Substitutions in a minibinder against DNA polymerase III subunit delta

The target was the delta subunit of Brevibacillus DNA polymerase III, part of the bacterial clamp loader. The site was a mostly helical surface, with aromatic and aliphatic side chains bordered by charged ones.

Target sequence: MQTLKKAVNDIQNNKISSLYVLFGSETYLINEFIQLLKEKVINSEYCDLNYGYHDCNEVPIEEVVIEAGTIPFLSEKRLVCAYNASFLTGIKDKMEHNVEKLLEFISTPSEFSTLVLIAPNDKLDERKKVVKELKAKACLLSCQPLKGNQLSKWVSNKGAENGVILPLPQATYLADIIGNDLGQLSSEIYKLATYVGSAQVITNEVIDLLASPALDRDVFGLIDHVVQGSMKDAYRILFDCFTSGEEPIKILALFVRHFRIMLQVKLLIDQGNKPEKLASILGVHPYSIKKASEHQRLFSEKALRHFLSILADDDFKMKTGKVNKQLALQLFIAKVAEECNLNKNDM

Starting binder, 90 residues: MSNREKIKEIAESMIEQTKNKEELSDKEMIEQLKLLEEMVELASEGEDEESKKLKEEILRAAFVNIRYGGTKPRFLVKELEKVVERLEKS

The predicted pose of the binder on its target:
């Protein structure tokens, strides 16, 4: 078994195996590898005719093998993928598979086709003859969720692929903020790279600015505008949330979370805790703590408890159909504004 | 006076307060929103189809208020005029 990194490098250097086996629960890595193979193996002009992607719950493996043995149409290569290959695992097959036909293909691999088998499980059943033969003849790749140092290295390398320097401390910080969803991390890294420009170093400050979840940033920005006395801008953000299809009950939940964290931050600071320790103490995203720390200064503990009571009442009314959901959110924002800086024109 | 008469009075008052303004202040936007809430509550006490249509028109005015009330209050006035027109037809 070789590493995914080595296999990717081999493909980029035109060292392509006739047979791959992918297994594990990290579908982002599986899909990324298949996409790389597709780009390297298949002429885009004839892609539909030389690329096959088959569900082994619906198509028996012997039919996939027949396709893999078929000379490519007006191309040098064919790529055939078979997913849900349960016959490689201890999982019960949903249909009969003639695995002997696959064994024949393994023993005399095609010179014009690449066959990719994708197991539905984290482990292969190594007691099976077909798995033993695949271990000897195929490129086996474990595609598992990344964690710890593996995740940080993947994030740093993804930065380099986007033309920027993402040192391991910053890669770790970004992963702590975003989590281990590789698709989301890849998207955030692309945005960071675009912002700083080629060959630049990603800093914690840039990460803080750009890598927060979008809807959380909308809630933080909404409250920023309320406390700055710009209800027009606050309501514009709310309007954009409604028109983009965000559910009002989801927006309410984010208000609850933000005001709860504001109250918790206020109480912990009053108890003498240092601001730099709050994210660790509360187990809350550092950017959320930053915004809650900024906002809580503008409200008393009594006001924050009152807002949370209003939000709890609104939550009940929305769930039981007793209030128009969008109007309730509009009115909540108005109540916050009245507490903060309602009398701007009186000043 | 009836709920429909109360709604009409509120809508007409809102139109008079708003029709000559190029922008609404934050305080003015909040006051309009509170009046819209009162109108929705009054319309919600009726169960008939006409009360439901009236409620829907008032809710549309609230939606227009957050989009345009502060920057183009004439659009809020237009929605309130539709509310008044509906009430005059009954």
């Amino acid at each position: 078994m070789q590493t995914l990194k080595k296999a990717v490098n081999d493909i980029q250097n035109n060292k392509i195996s006739s047979l791959y086996v992918l297994f594990g629960s990290e579908t982002y890595l599986i899909n990324e590898f298949i996409q790389l193979l597709k780009e390297k193996v298949i002429n885009s002009e004839y892609c539909d005719l030389n690329y096959g992607y088959h569900d082994c719950n619906e198509v028996p493996i012997e039919e996939v093998v027949i396709e893999a043995g078929t000379i490519p149409f007006l191309s040098e290569k064919r790529l055939v993928c078979a997913y849900n290959a349960s016959f490689l695992t201890g999982i019960k097959d949903k249909m009969e598979h003639n695995v002997e036909k696959l064994l024949e293909f393994i023993s005399t691999p095609s010179e014009f086709s690449t066959l990719v088998l994708i197991a539905p499980n984290d482990k292969l059943d190594e007691r099976k003859k077909v798995v033993k033969e695949l271990k000897a003849k195929a490129c086996l790749l474990s595609c598992q969720p990344l964690k710890g140092n593996q995740l940080s290295k993947w994030v740093s390398n993804k930065g380099a692929e986007n033309g920027v320097i993402l040192p391991l401390p910053q890669a770790t910080y970004l992963a702590d903020i975003i989590g281990n969803d590789l698709g989301q991390l890849s998207s955030e890294i692309y945005k960071l790279a675009t912002y700083v420009g080629s060959a630049q170093v990603i800093t914690n400050e840039v990460i803080d600015l750009l890598a927060s979840p979008a809807l959380d940033r909308d809630v933080f920005g909404l409250i920023d505008h309320v406390v700055q006395g710009s209800m027009k801008d606050a309501y514009r953000i709310l309007f954009d949330c409604f028109t983009s299809g965000e559910e009002p009950i989801k927006i309410l939940a984010l208000f609850v979370r933000h005001f709860r964290i504001m109250l918790q931050v206020k109480l912990l600071i009053d108890q003498g805790n240092k601001p730099e320790k709050l994210a660790s103490i509360l187990g809350v995203h550092p950017y959320s703590i930053k915004k809650a720390s900024e906002h809580q200064r503008l409200f008393s503990e009594k006001a924050l408890r009152h807002f949370l009571s209003i939000l709890a009442d609104d939550d009940f009314k929305m769930k039981t159909g007793k209030v128009n959901k969008q109007l309730a959110l509009q009115l909540f924002i108005a109540k916050v504004a009245e507490e903060c800086n309602l009398n701007k024109n009186d000043m | 006076m009836s709920n429909r008469e109360k709604i009409k009075e509120i809508a007409e008052s809102m139109i008079e307060q708003t029709k000559n303004k190029e922008e609404l202040s934050d305080k003015e936007m909040i006051e309009q929103l509170k009046l819209l809430e009162e109108m929705v509550e009054l319309a919600s006490e009726g169960e008939d189809e006409e009360s439901k249509k009236l409620k829907e028109e008032i809710l549309r005015a609230a939606f227009v208020n957050i989009r345009y009330g502060g920057t183009k209050p004439r659009f809020l006035v237009k929605e309130l005029e539709k509310v008044v027109e509906r009430l005059e037809k009954s």

All structures and outcomes here were computed predictions, and none was measured.

On binder helix 2, D26 hydrogen-bonded to the backbone of target M231, K34 formed a salt bridge with target E338, and M29, I30, L33, E37 and V40 lay against the site. Helix 3 contributed L59 and set F63, I66 and R67 around target F239. Each variant was compared with the baseline, the best design up to that point.

The first variant combined L36F in helix 2, F63M in helix 3 and T71D in a loop, and gave a predicted gain. F36 grazed target L327, where leucine had made no steady contact. M63 kept the contacts with target F239 and F242 but lost Q326, while D71 turned a glancing contact with target K232 into a salt bridge. No substitution could be credited individually, and all three entered the baseline.

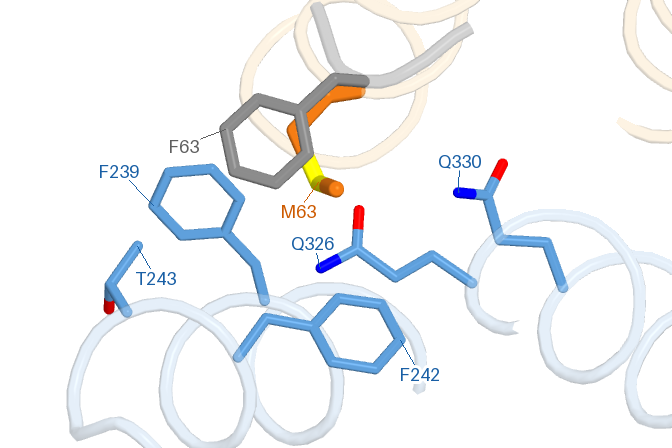
F63M beside target F239, F242 and Q326, with the old side chain in gray, the new one in orange and target residues in blue. Only one of the repeated predictions is pictured each time, with dashes for its possible hydrogen bonds; the text counts only contacts that most of the models share.

Q32N, in helix 2, came out behind in the prediction and was dropped. Neither amide touched the target steadily. Elsewhere, binder I30 picked up target M231 and binder I66 lost target F239, but the contacts at position 32 did not explain the result.

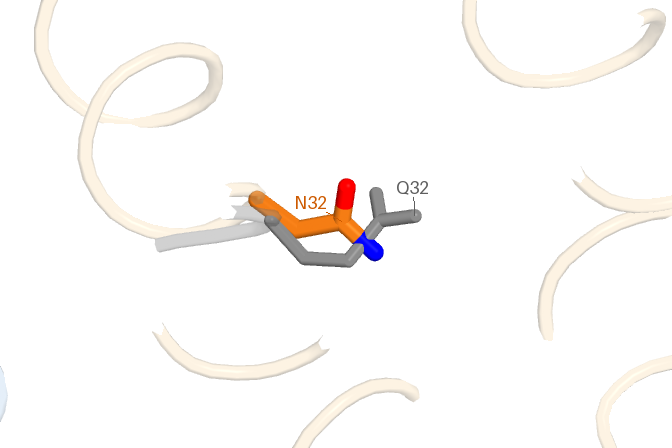
Q32N, with no target residue near enough to draw.

D26E, L33F and F36L, all in helix 2, were together predicted to be severely damaging. In the baseline, D26 held the backbone of target M231, L33 rested on target Y235 and Q330, and F36 brushed target L327. The variant could not be placed reliably, so its contacts were unknown. A longer acid may have spoiled the hydrogen bond, or the ring at 33 may have been too bulky.

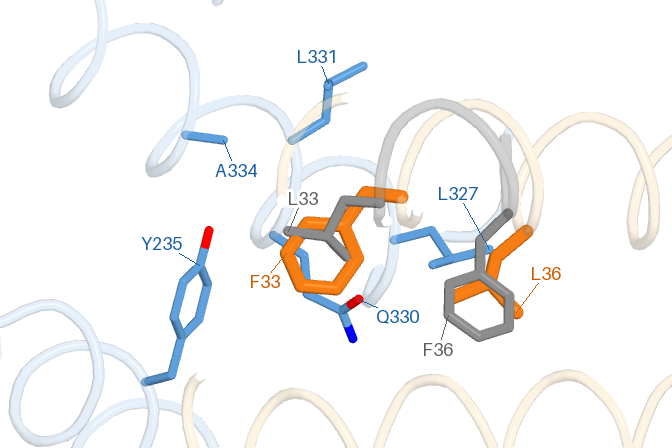
L33F and F36L near target Y235, L327, Q330 and L331.

Combining D26G and V40A in helix 2 with M63L in helix 3 brought a large predicted loss, and no dependable complex emerged. Glycine removed the side chain that bonded to target M231, alanine shortened the one reaching target L327, and leucine put a branched shape where methionine had met target F239 and F242. Any of these could have been responsible.

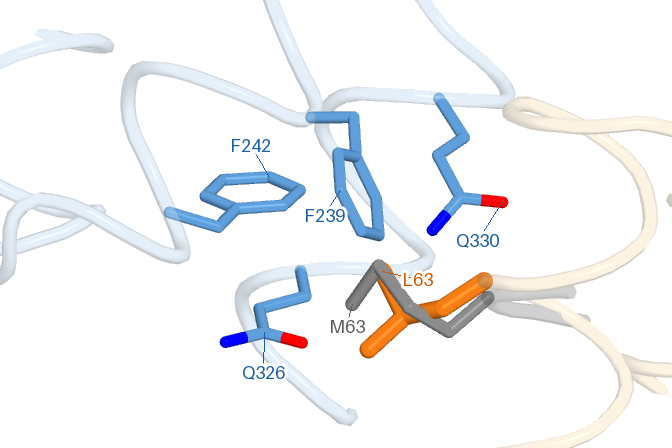
M63L beside target F239, F242, Q326 and Q330.

R67M, in helix 3, was predicted to weaken binding greatly. Arginine had lain against target F239, whereas the methionine variant had no trustworthy position on the target. Methionine often suits aromatic neighbours, so the result suggested that arginine's flat, charged end supplied something a nonpolar chain could not.

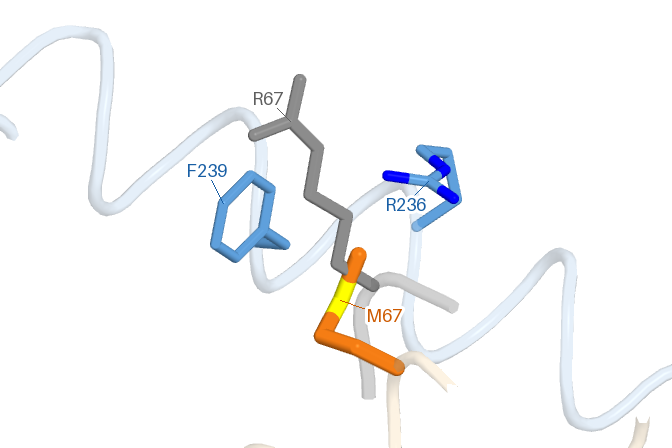
R67M near target R236 and F239.

I66Y, one position earlier, fell far behind in the prediction. Isoleucine had nestled among target Y235, F239 and Q330, and with tyrosine the binder's placement became uncertain. Although aromatic residues lined this space, it probably lacked room for a long, rigid ring.

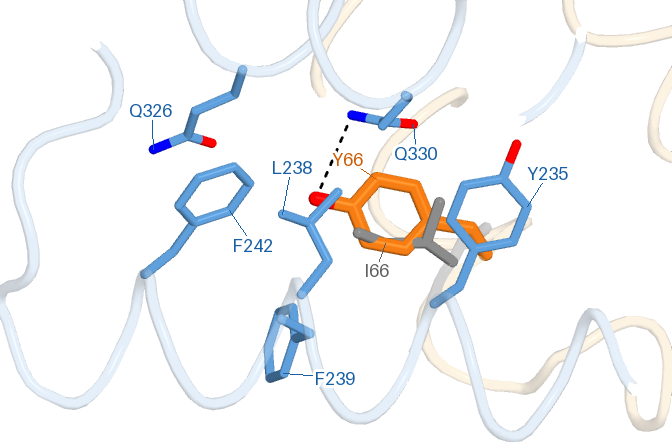
I66Y among target Y235, L238, F239, F242 and Q330.

A variant carrying D26E, K34R and I66V was predicted to be strongly deleterious. Each substitution kept its chemical class but altered a side chain's reach, respectively to the target's M231 backbone, to E338, and to the patch around Y235 and F239. With no reliable model of the complex, their effects could not be separated, but conservative changes were evidently no guarantee of fit.

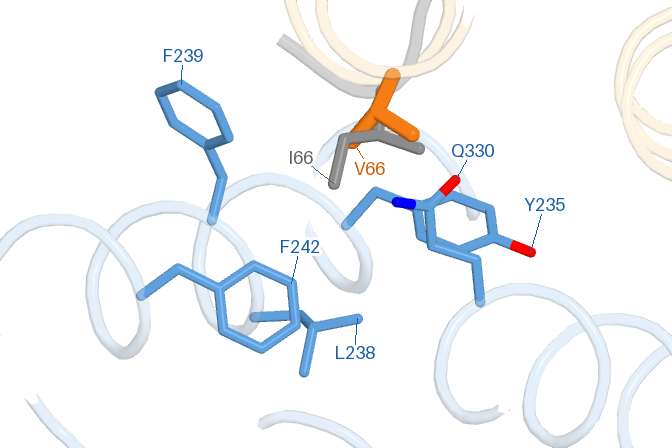
I66V among target Y235, L238, F239, F242 and Q330.

D26H, E37L and R67I together produced a large predicted loss. The original residues had contacted target M231, L331 and F239, respectively, and no new contacts could be assigned with confidence. Losing R67 might have been enough, given the R67M result, although the other substitutions may have contributed.

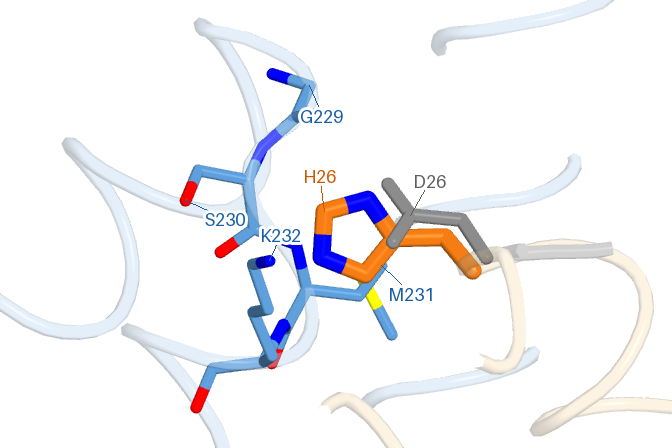
D26H, laid onto the earlier design's pose, near target G229, S230, M231 and K232.

L33R, in helix 2, was predicted to be highly damaging. Leucine had touched target Y235 and Q330, while the arginine variant found no convincing placement. A long, charged side chain was probably hard to accommodate in these largely nonpolar surroundings. The first variant therefore still stood as the baseline.

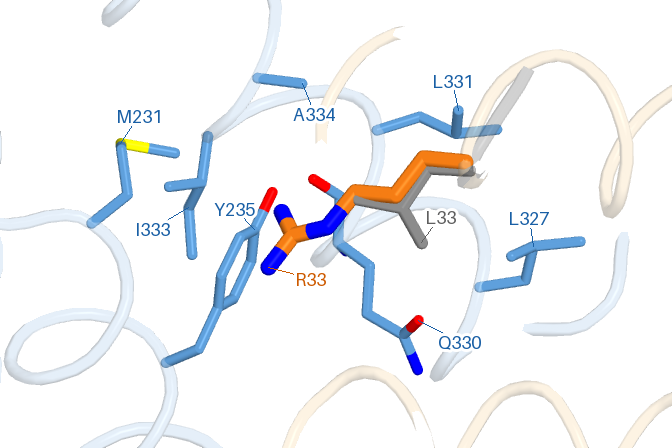
L33R, laid onto the earlier design's pose, among target Y235, Q330, L331 and A334.

L59F, in helix 3, was predicted to weaken binding and was set aside. Both side chains contacted target N324, but phenylalanine met target Q326 in place of L327. Trading a leucine partner for a polar glutamine plausibly made the packing less favorable.

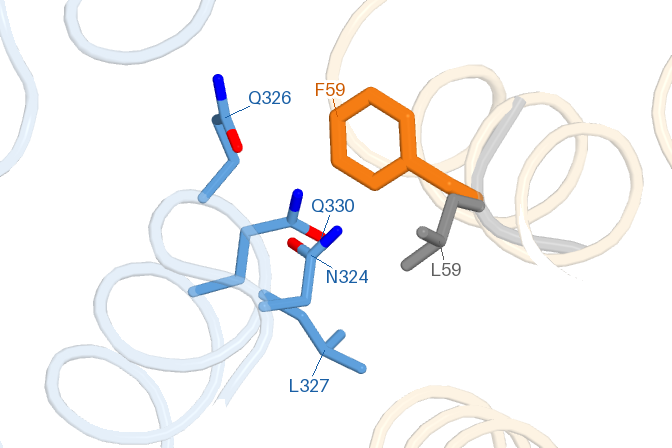
L59F beside target N324, Q326 and L327.

L33A gave a large predicted gain and joined the baseline. Alanine kept the contact with target Q330 and gave up Y235. Nearby on helix 2, binder D26 gained a contact with target G229, and binder M29 with target M231 and K232. The smaller side chain may have let the helix settle more closely, a reading consistent with the losses for arginine and for the variant containing phenylalanine here. Trimming one side chain can thus improve the contacts of its neighbours.

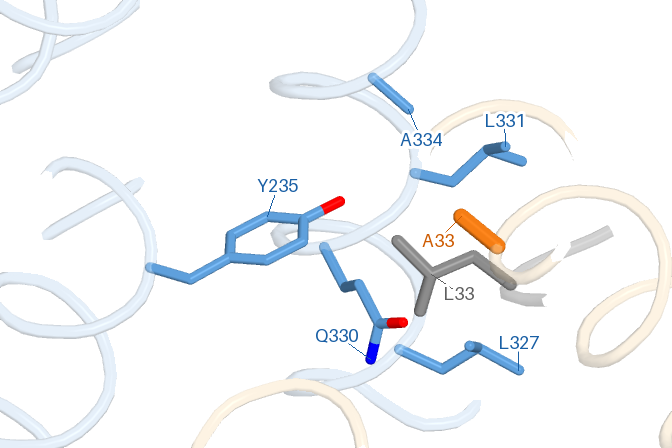
L33A among target Y235, Q330, L331 and A334.

N65S, in helix 3, was predicted to be beneficial and was carried forward. Serine hydrogen-bonded to target Q330, as asparagine had, while the backbone of binder A62 lost its bond to that residue. The shorter polar side chain may have fitted more easily, but the contacts alone did not account for the gain.

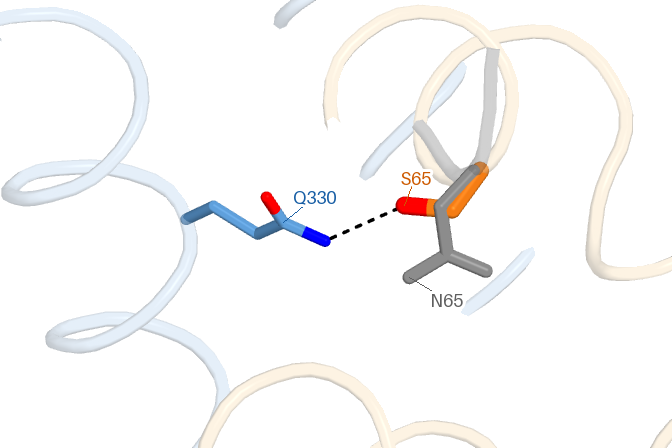
N65S beside target Q330.

L59R, A62G and R67Q, all in helix 3, came out far behind in the prediction. R59 retained target N324 but lost L327. G62 skimmed target L327 and Q330 as alanine had, and Q67 still lay against target F239. Lost nonpolar packing, glycine's tendency to loosen helices and the removal of arginine at 67 were all possible causes. None of the three was kept.

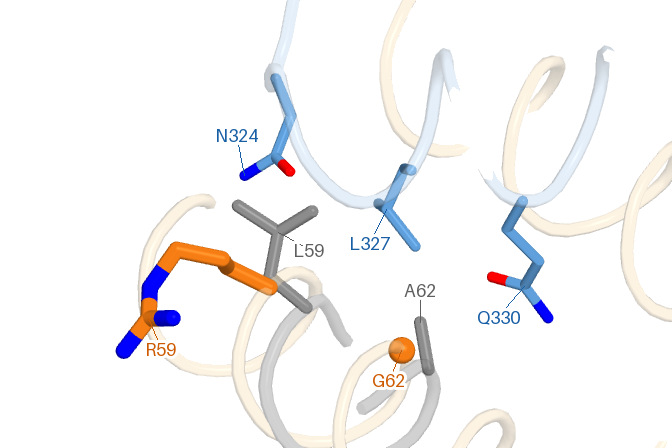
L59R and A62G near target N324, L327 and Q330.

The loop substitution D71Y was predicted to be neutral. In this baseline, D71 formed its salt bridge with target R236. Tyrosine instead leaned on target K232 and hydrogen-bonded to target D233, apparently an even exchange, and aspartate was retained.

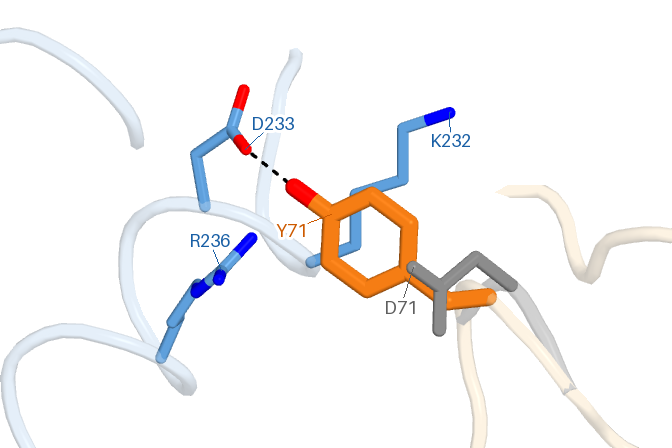
D71Y near target K232, D233 and R236.

The best design carried L33A, L36F, F63M, N65S and T71D. It had a confidently modelled interface and came out far ahead of the start in the prediction.

Final sequence: MSNREKIKEIAESMIEQTKNKEELSDKEMIEQAKLFEEMVELASEGEDEESKKLKEEILRAAMVSIRYGGDKPRFLVKELEKVVERLEKS

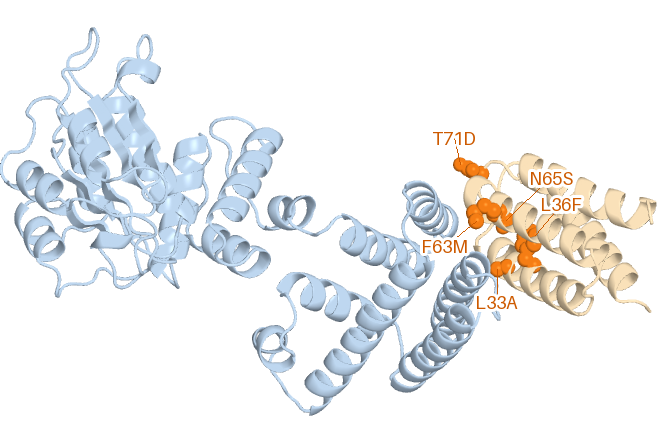
The final complex, with the target in pale blue, the binder in pale orange and substituted side chains as orange spheres.

Overall, the predictions favored two binder helices fitting closely against the site, with small residues facing target Q330: alanine at 33 and a hydrogen-bonding serine at 65. Single substitutions also supported isoleucine at 66 in the target's aromatic patch, arginine at 67 against target F239, and leucine at 59 against target L327.

The favored design also set M29, I30 and M63 on largely nonpolar surface, bonded D26 to the backbone of target S230 and M231, and paired K34 with target E338, although none of these was tested alone. Position 71 accepted either aspartate or tyrosine. The predictions argued against bulk or positive charge at 33, aromatic rings at 59 and 66, replacing R67, and shortening Q32. Every variant that altered D26 also fell far behind, though always alongside other substitutions.